Fitting a two-helix minibinder to RpfG

A binder for this site on RpfG, a cyclic di-GMP phosphodiesterase response regulator from Bacillota, faces a problem of mixed chemistry. The target's helices present leucines, isoleucines and methionines among polar and charged residues. Covering the greasy side chains is generally favorable, but burying a polar group without a partner carries a cost.

Target sequence: MDTVQKTAAGSQQRILEFDLASELHHGMLVSNLAYAVAEEMGLPHEQCYELAIAGMLHDIGKLKLTSYINGQEQDPLVIEELKYVRMHSALGYEELKGQGYSDFVLESILYHHENYDGSGYPSNKAGDDIPIGARILRVCDVYAALISDRPYRRGFDISSVMELMIDEVKNFDMQVFLAFQRVVHNGDGQNFYKRGGQHGIKEETGNRYEGHFTKRDGNP

Starting binder, 64 residues: MLTREEFDELYEELLEVLLKSIKEYFKENGGDDDDEEKTEFLIKLWIKLAQLFIELFRKIIFNN

Co-folded model of the target and the binder:
Amino acid sequence: MDTVQKTAAGSQQRILEFDLASELHHGMLVSNLAYAVAEEMGLPHEQCYELAIAGMLHDIGKLKLTSYINGQEQDPLVIEELKYVRMHSALGYEELKGQGYSDFVLESILYHHENYDGSGYPSNKAGDDIPIGARILRVCDVYAALISDRPYRRGFDISSVMELMIDEVKNFDMQVFLAFQRVVHNGDGQNFYKRGGQHGIKEETGNRYEGHFTKRDGNP
Amino acid sequence: MLTREEFDELYEELLEVLLKSIKEYFKENGGDDDDEEKTEFLIKLWIKLAQLFIELFRKIIFNN
């Protein structure tokens, strides 16, 4: 493993140097989508705003993981590294605690990887024991990850994302998931979280809903 | 105030400036840099950029 890592030094350094930009892009998508889903579900206006805040910050604990393991990604999916990855929600919570964020924001971040069926982390909360903000972030986080380009694969189109998420539907609060589907299907004023096409709004406004801005997840 | 198109452009410009600043910072400090100092810098930067994004987001969403 270490020998292979040395031969891929350029890839390792690129991942370290650009992870923040990718995380901020991801946070922006989650922020905008979580706000829209909360609004669709009729949550109080203040909580919708708080979910926009939580969306931008929900993965900040990943920086603590990078420092914790020496800033290297030795083995992307080794079981021991999976344990460390699961710490990021709690590390983000600890980093933000005491900085003036509401409990709603902090708990949404802490529990944003809990699955509705109780199979998630950090606490294996199930059902409505999971704070509503975390249930919303969970759906939005999965969508944003699937639609975004990754170093190892292109982002999926929206219909493929929906099929993939339906295959994992037991992870989601169904009321949240249905509200999310309405938000993405409707497209009213929230087009910047729609990946499809990825071309500028000015030239590809056809069936991609009304105006929106393009996410920098474009190919070639 | 800002249209969604102007917000998208501003966000992309801010990210480009950020990427350039991060690259320059790490090139200048790449030899003997402390990983804890890099982490503290990136955390503060992330929080600051998130706050900026949220302020701009509020203006677009709430002020229309």

Every structure and outcome here is computed, so each verdict reflects a predicted interface and never a measured affinity. Each trial makes substitutions in the reference, the best binder so far.

Problem: What does L42E/R58H do? In the binder's second helix, L42 rests on target L63 and R58 on target Y49.

Solution: The predicted effect is neutral, and the starting design remains the reference. E42 touches target L20 and L63, H58 keeps Y49, and binder E12 gains a salt bridge to target R195. Glutamate's methylenes may stand in for part of the leucine.

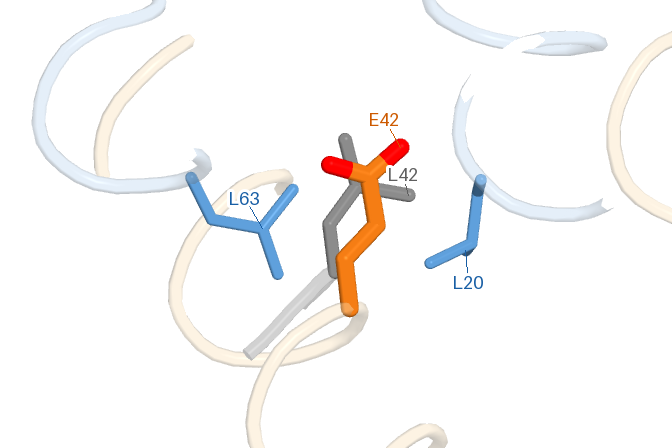
L42E beside target L20 and L63, with the old side chain gray, the new one orange and target residues blue. Throughout, dashed lines are the polar contacts of just the one model drawn; the text follows the consensus of the predictions, so the two can differ.

Problem: How does L42I/F53I fare? L42 touches target L63, while F53, in the same helix, lies against target M28 and M56.

Solution: The prediction hardly moves. I42 contacts target L20 and L63, but I53 only grazes S31. New packing elsewhere, including binder L49 on target M56, may offset the missing ring.

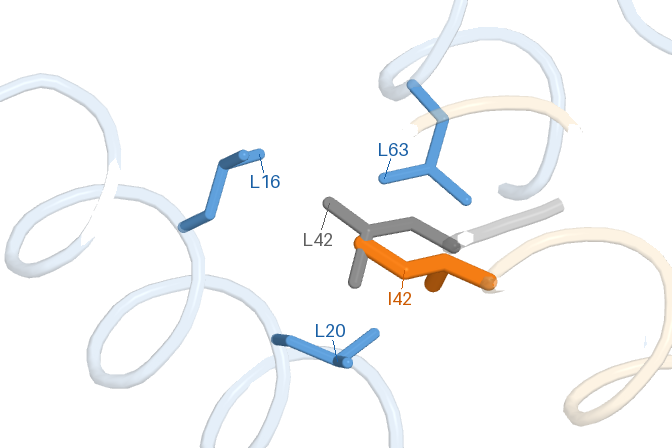
L42I with target L16, L20 and L63.

Problem: What about swapping isomers with L15I/I47L? L15, in the first helix, meets target L24, and I47, in the second, meets target I60 and L96.

Solution: The predicted effect is again neutral. I15 keeps target L24, and L47 keeps I60 while losing L96. Preserving size and greasiness seems sufficient here.

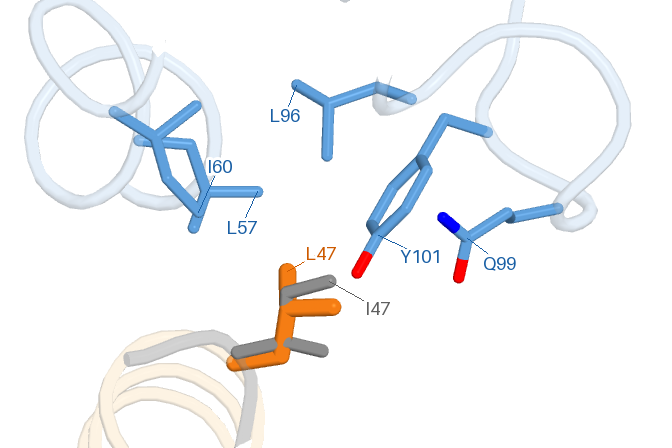
I47L with target L57, I60, L96, Q99 and Y101.

Problem: What comes of L18P/G30N? Neither L18, in the first helix, nor G30, in the connecting loop, has a steady target contact.

Solution: The predicted effect is strongly positive, and this variant becomes the reference. The pose shifts: P18 meets target L20, and N30 brushes Q5 and A9. At the binder's N-terminus, M1 now packs against target N32 and A36, and the L2 backbone hydrogen-bonds to N32. Proline usually strains a helix, so the gain may come from this reseating, though neither substitution can be credited alone.

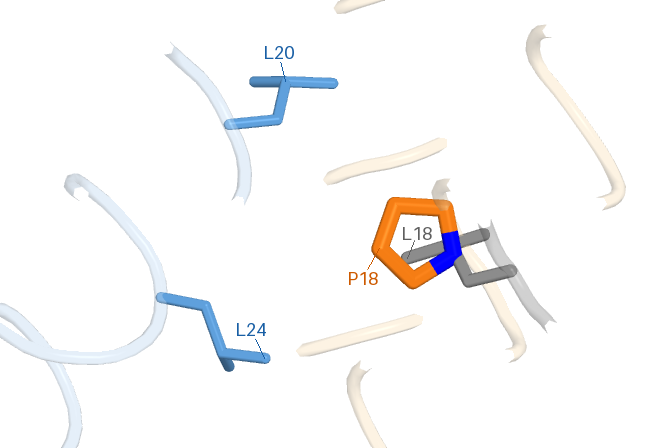
L18P with target L20 and L24.

Problem: What happens with F7K/F26Q? In the first helix, F7 covers target H25, M28 and L29, and F26 covers target Q12, Q13 and L16.

Solution: The predicted effect is strongly negative. Neither new residue holds a steady contact, the pose shifts, and the N-terminus loses target N32 and A36. Flexible polar side chains probably cannot replace the hydrophobic cover at both ends of this helix.

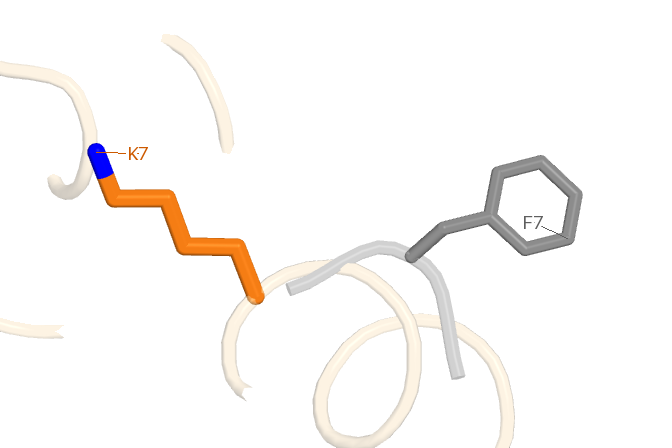
F7K, with the old binder laid onto the new pose and no target residue near enough to draw.

Problem: Where does N30F/D35S lead? Loop residue N30 skims target Q5 and A9, and D35, early in the second helix, has no steady partner.

Solution: Here the predicted effect is negative, and large. F30 finds no lasting contact, and S35 just reaches target S67. The pose shifts, separating binder Y11 from target L24. The substituted residues' contacts explain little, though an altered loop might reposition the helices.

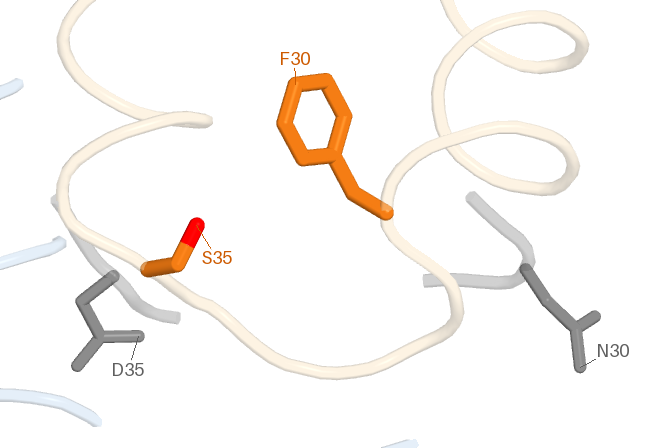
N30F/D35S, with the old binder laid onto the new pose and no target residue near enough to draw.

Problem: How does the interface respond to L14W/L42W? L14, in the first helix, lightly touches target L24 and M28, and L42 sits against target L16 and L63.

Solution: A strongly negative effect is predicted, with a different pose. W14 lands on target L20, and W42 moves to S31, N32, Y35 and A52. One or both indoles are probably too bulky for the previous arrangement.

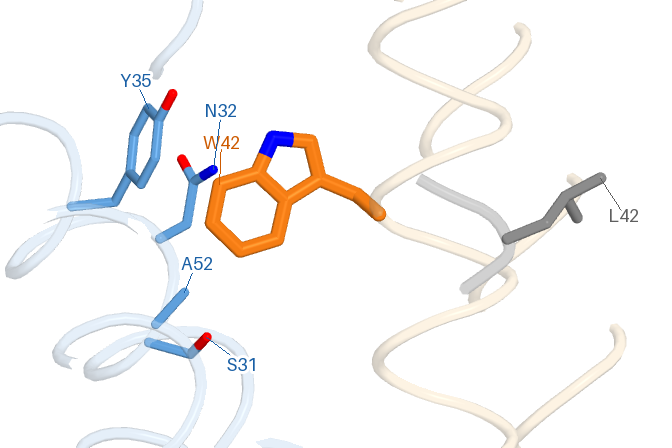
L42W with target S31, N32, Y35 and A52, the old binder laid onto the new pose.

Problem: What does R4Q/W46F change? R4, early in the first helix, touches target N191 and F192 and hydrogen-bonds to the N191 backbone. W46, midway along the second, contacts target L20, E23, L24, I60 and L63 and hydrogen-bonds to the M56 backbone.

Solution: The predicted effect is neutral. Q4 keeps target F192 and bonds to the Y193 backbone. F46 loses the indole's hydrogen bond but keeps its neighbors and packs against M56 and L57, suggesting that filling this pocket matters more than that bond.

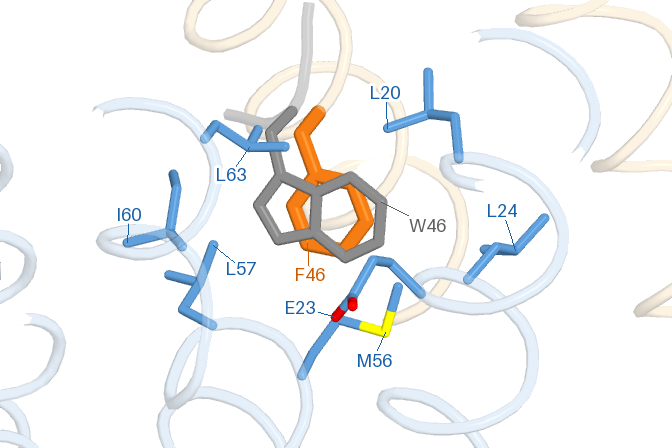
W46F with target L20, E23, L24, M56, L57, I60 and L63.

Problem: And P18L/W46F? P18 touches target L20, while W46 occupies the same pocket, bonded to the target M56 backbone.

Solution: The predicted effect is positive, making this the reference. L18 spans target L20, A21 and L24, and F46 contacts L20, E23, L24, M56 and L63. Leucine plausibly restores a regular helix while covering more surface. The neutral R4Q/W46F result points toward position 18, without isolating it.

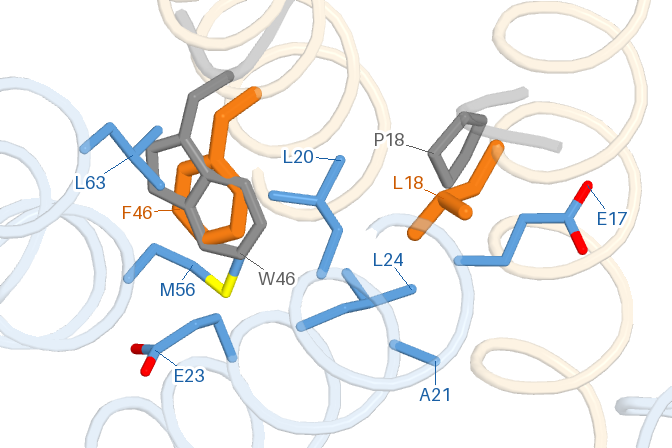
P18L/W46F with target E17, L20, A21, E23, L24, M56 and L63.

Problem: What follows from F7L/I61L? F7 lies on target H25, M28, L29 and F192, and I61, near the binder's C-terminus, on target Y35.

Solution: No real change is predicted. L7 touches target M28 and N32, and L61 keeps Y35. Position 7 apparently can do without a ring if it stays hydrophobic.

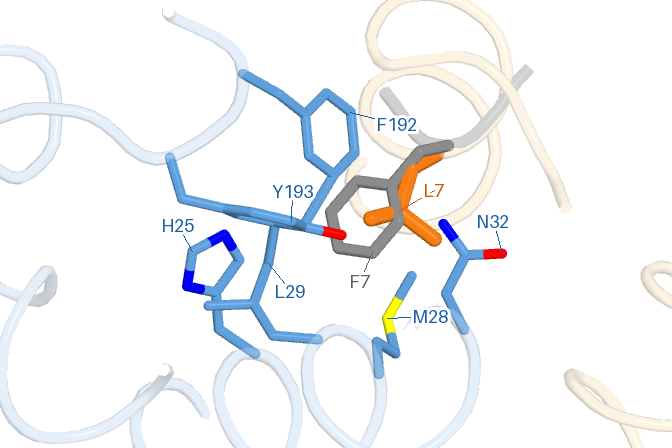
F7L with target H25, M28, L29, N32, F192 and Y193.

Problem: How does L2E/Y11M turn out? L2 rests on target N32 and bonds to it through its own backbone. Y11, in the first helix, covers target L24, H25 and M28.

Solution: The predicted effect is sharply negative. The pose shifts, E2 has no steady contact, M11 retains only target M28, and binder M1 loses target A36 and F192. The new charge, the lost ring or both may unseat this end of the binder.

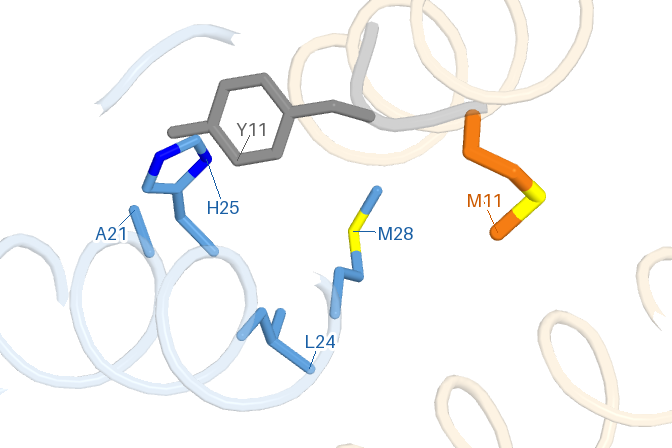
Y11M with target A21, L24, H25 and M28.

Problem: What is the effect of A50V/F53Q? On neighboring turns of the second helix, A50 faces target M56 and L57, and F53 faces target M28, S31 and M56.

Solution: It is strongly negative in the prediction, and no reliable pose emerges to supply contacts. Valine may crowd a snug spot, or glutamine may bring an unpaired amide between the methionines.

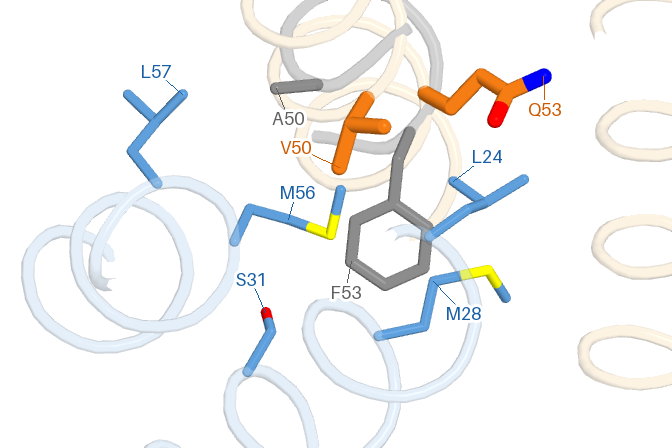
A50V/F53Q laid onto the reference's pose, with target L24, M28, S31, M56 and L57.

Problem: What does R4Q/I61L bring? R4 touches target N191 and sits near the like charge of R195, while I61 meets target Y35.

Solution: The predicted effect is neutral. Q4 settles on target F192, and L61 stays on Y35. Any repulsion between the arginines seems to cost little.

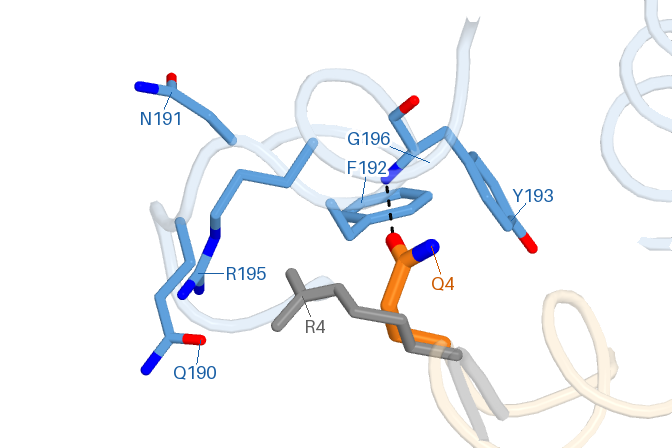
R4Q with target Q190, N191, F192, Y193, R195 and G196.

Problem: How about L10F/F46Y? L10, in the first helix, grazes target M28, and F46 sits among target L20, E23, L24, M56 and L63.

Solution: The prediction is essentially unchanged. F10 still only grazes M28. Y46 adds target L57 and I60 and hydrogen-bonds to the E23 and M56 backbones. Those bonds may merely repay the cost of taking a hydroxyl out of water.

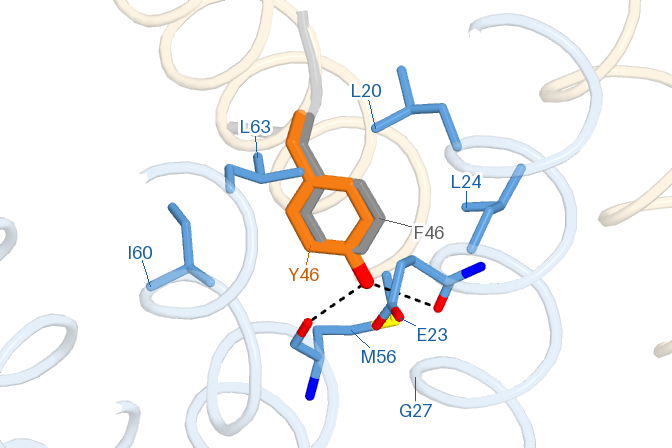
F46Y with target L20, E23, L24, G27, M56, I60 and L63.

Problem: What results from R4L/K23N? R4 lies against target N191, near R195, and K23, late in the first helix, brushes target Q13.

Solution: Neutral is the predicted verdict. L4 packs against target F192, and N23 hydrogen-bonds to Q13. Both probably lie at the rim, where water competes for polar partners and little surface is buried.

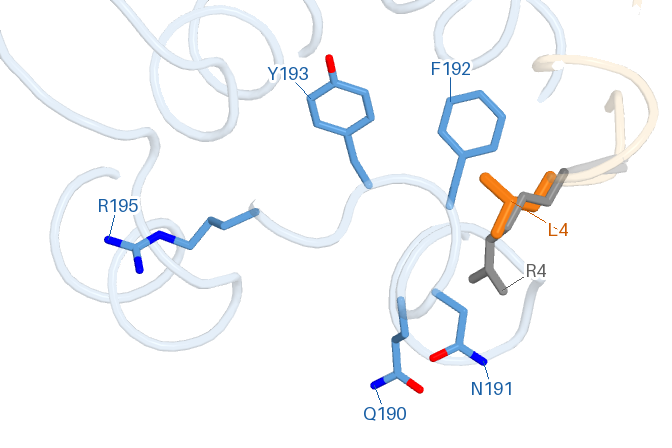
R4L with target Q190, N191, F192, Y193 and R195.

Problem: What does L18Q/I61V do? L18 spans target L20, A21 and L24, and I61 contacts target Y35.

Solution: The predicted effect is neutral. Q18 touches target L20 and bonds to its backbone, V61 keeps Y35, and binder L45 and F46 lose target L20. Glutamine also suits helices, so position 18 may care more about backbone shape than greasiness.

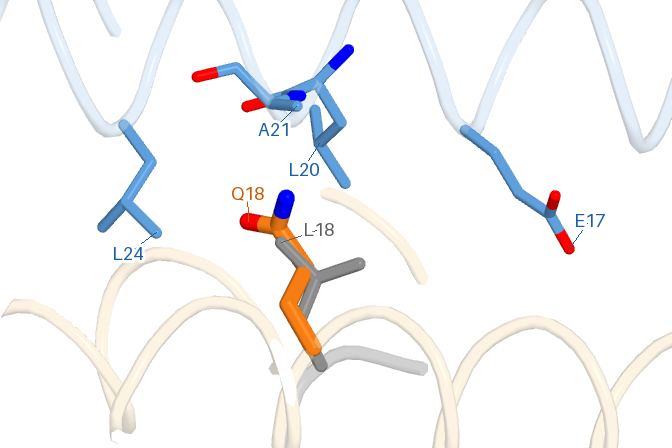
L18Q with target E17, L20, A21 and L24.

Problem: How does F26Y/F62W compare? F26 covers target Q12, Q13 and L16, while F62, near the C-terminus, just reaches target Y49.

Solution: It comes out level in the prediction. Y26 keeps target Q13 and L16, and W62 has no steady contact. The retained ring at 26 likely does the same job as before.

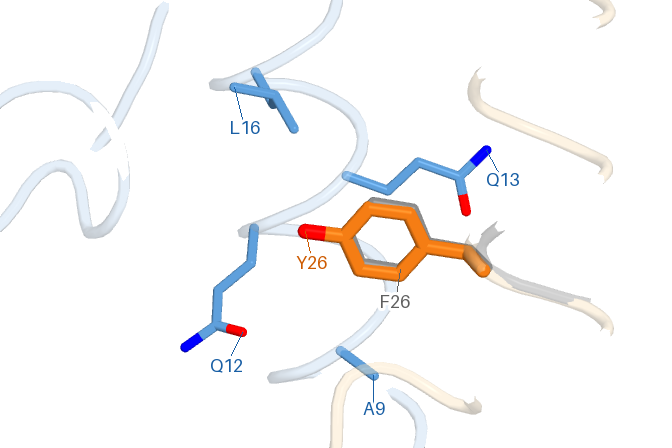
F26Y with target A9, Q12, Q13 and L16.

Problem: What happens with I47V/F53L? I47 rests on target I60, and F53 on target M28, S31 and M56.

Solution: The predicted effect is strongly negative, and the binder takes a different pose. V47 only skims target L57, I60, L96, Q99 and Y101, while L53 meets target I53. Shrinking both may underfill the interface. Since an earlier reference tolerated F53I, the lost ring alone is an uncertain explanation.

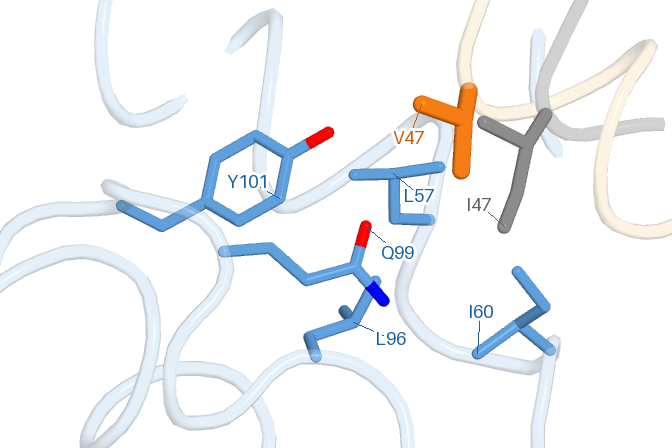
I47V with target L57, I60, L96, Q99 and Y101.

The best design overall is the reference set by P18L/W46F. With leucine restored at 18, it differs from the start only by G30N/W46F, yet its predicted interface is far better and is modelled with confidence.

Final binder: MLTREEFDELYEELLEVLLKSIKEYFKENNGDDDDEEKTEFLIKLFIKLAQLFIELFRKIIFNN

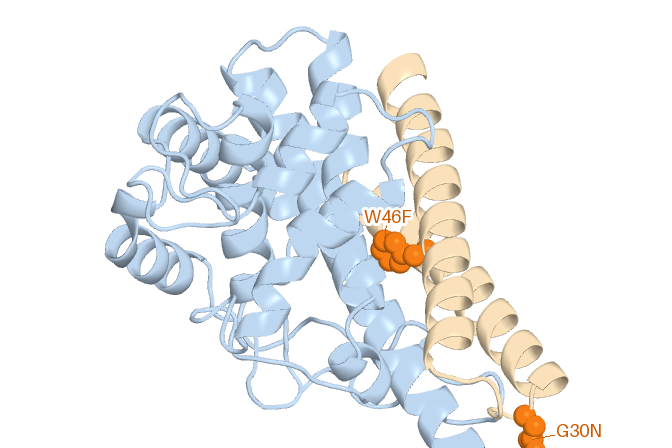
The final complex, with the target pale blue, the binder pale orange and side chains that differ from the start as orange spheres.

The predictions favor a continuous hydrophobic face across both binder helices. On the second, they favor an aromatic residue at 46 against target L20, L24, M56 and L63, isoleucine or leucine at 47 against I60, and a small alanine at 50 with phenylalanine at 53 over M56. On the first, they favor phenylalanine or leucine at 7 and Y11 over target M28, a helix-friendly residue at 18, and a ring at 26 over target L16. Binder M1 and L2 at target N32, and N30 in the loop, accompany the best pose.

Positions 4 and 61 accept several side chains, and extra hydrogen bonds bring no clear predicted gain. The changes to avoid were all tested in pairs, so the blame is shared: polar residues at 7 and 26, tryptophans at 14 and 42, smaller residues at 47 and 53, and the combinations L2E/Y11M, A50V/F53Q and N30F/D35S.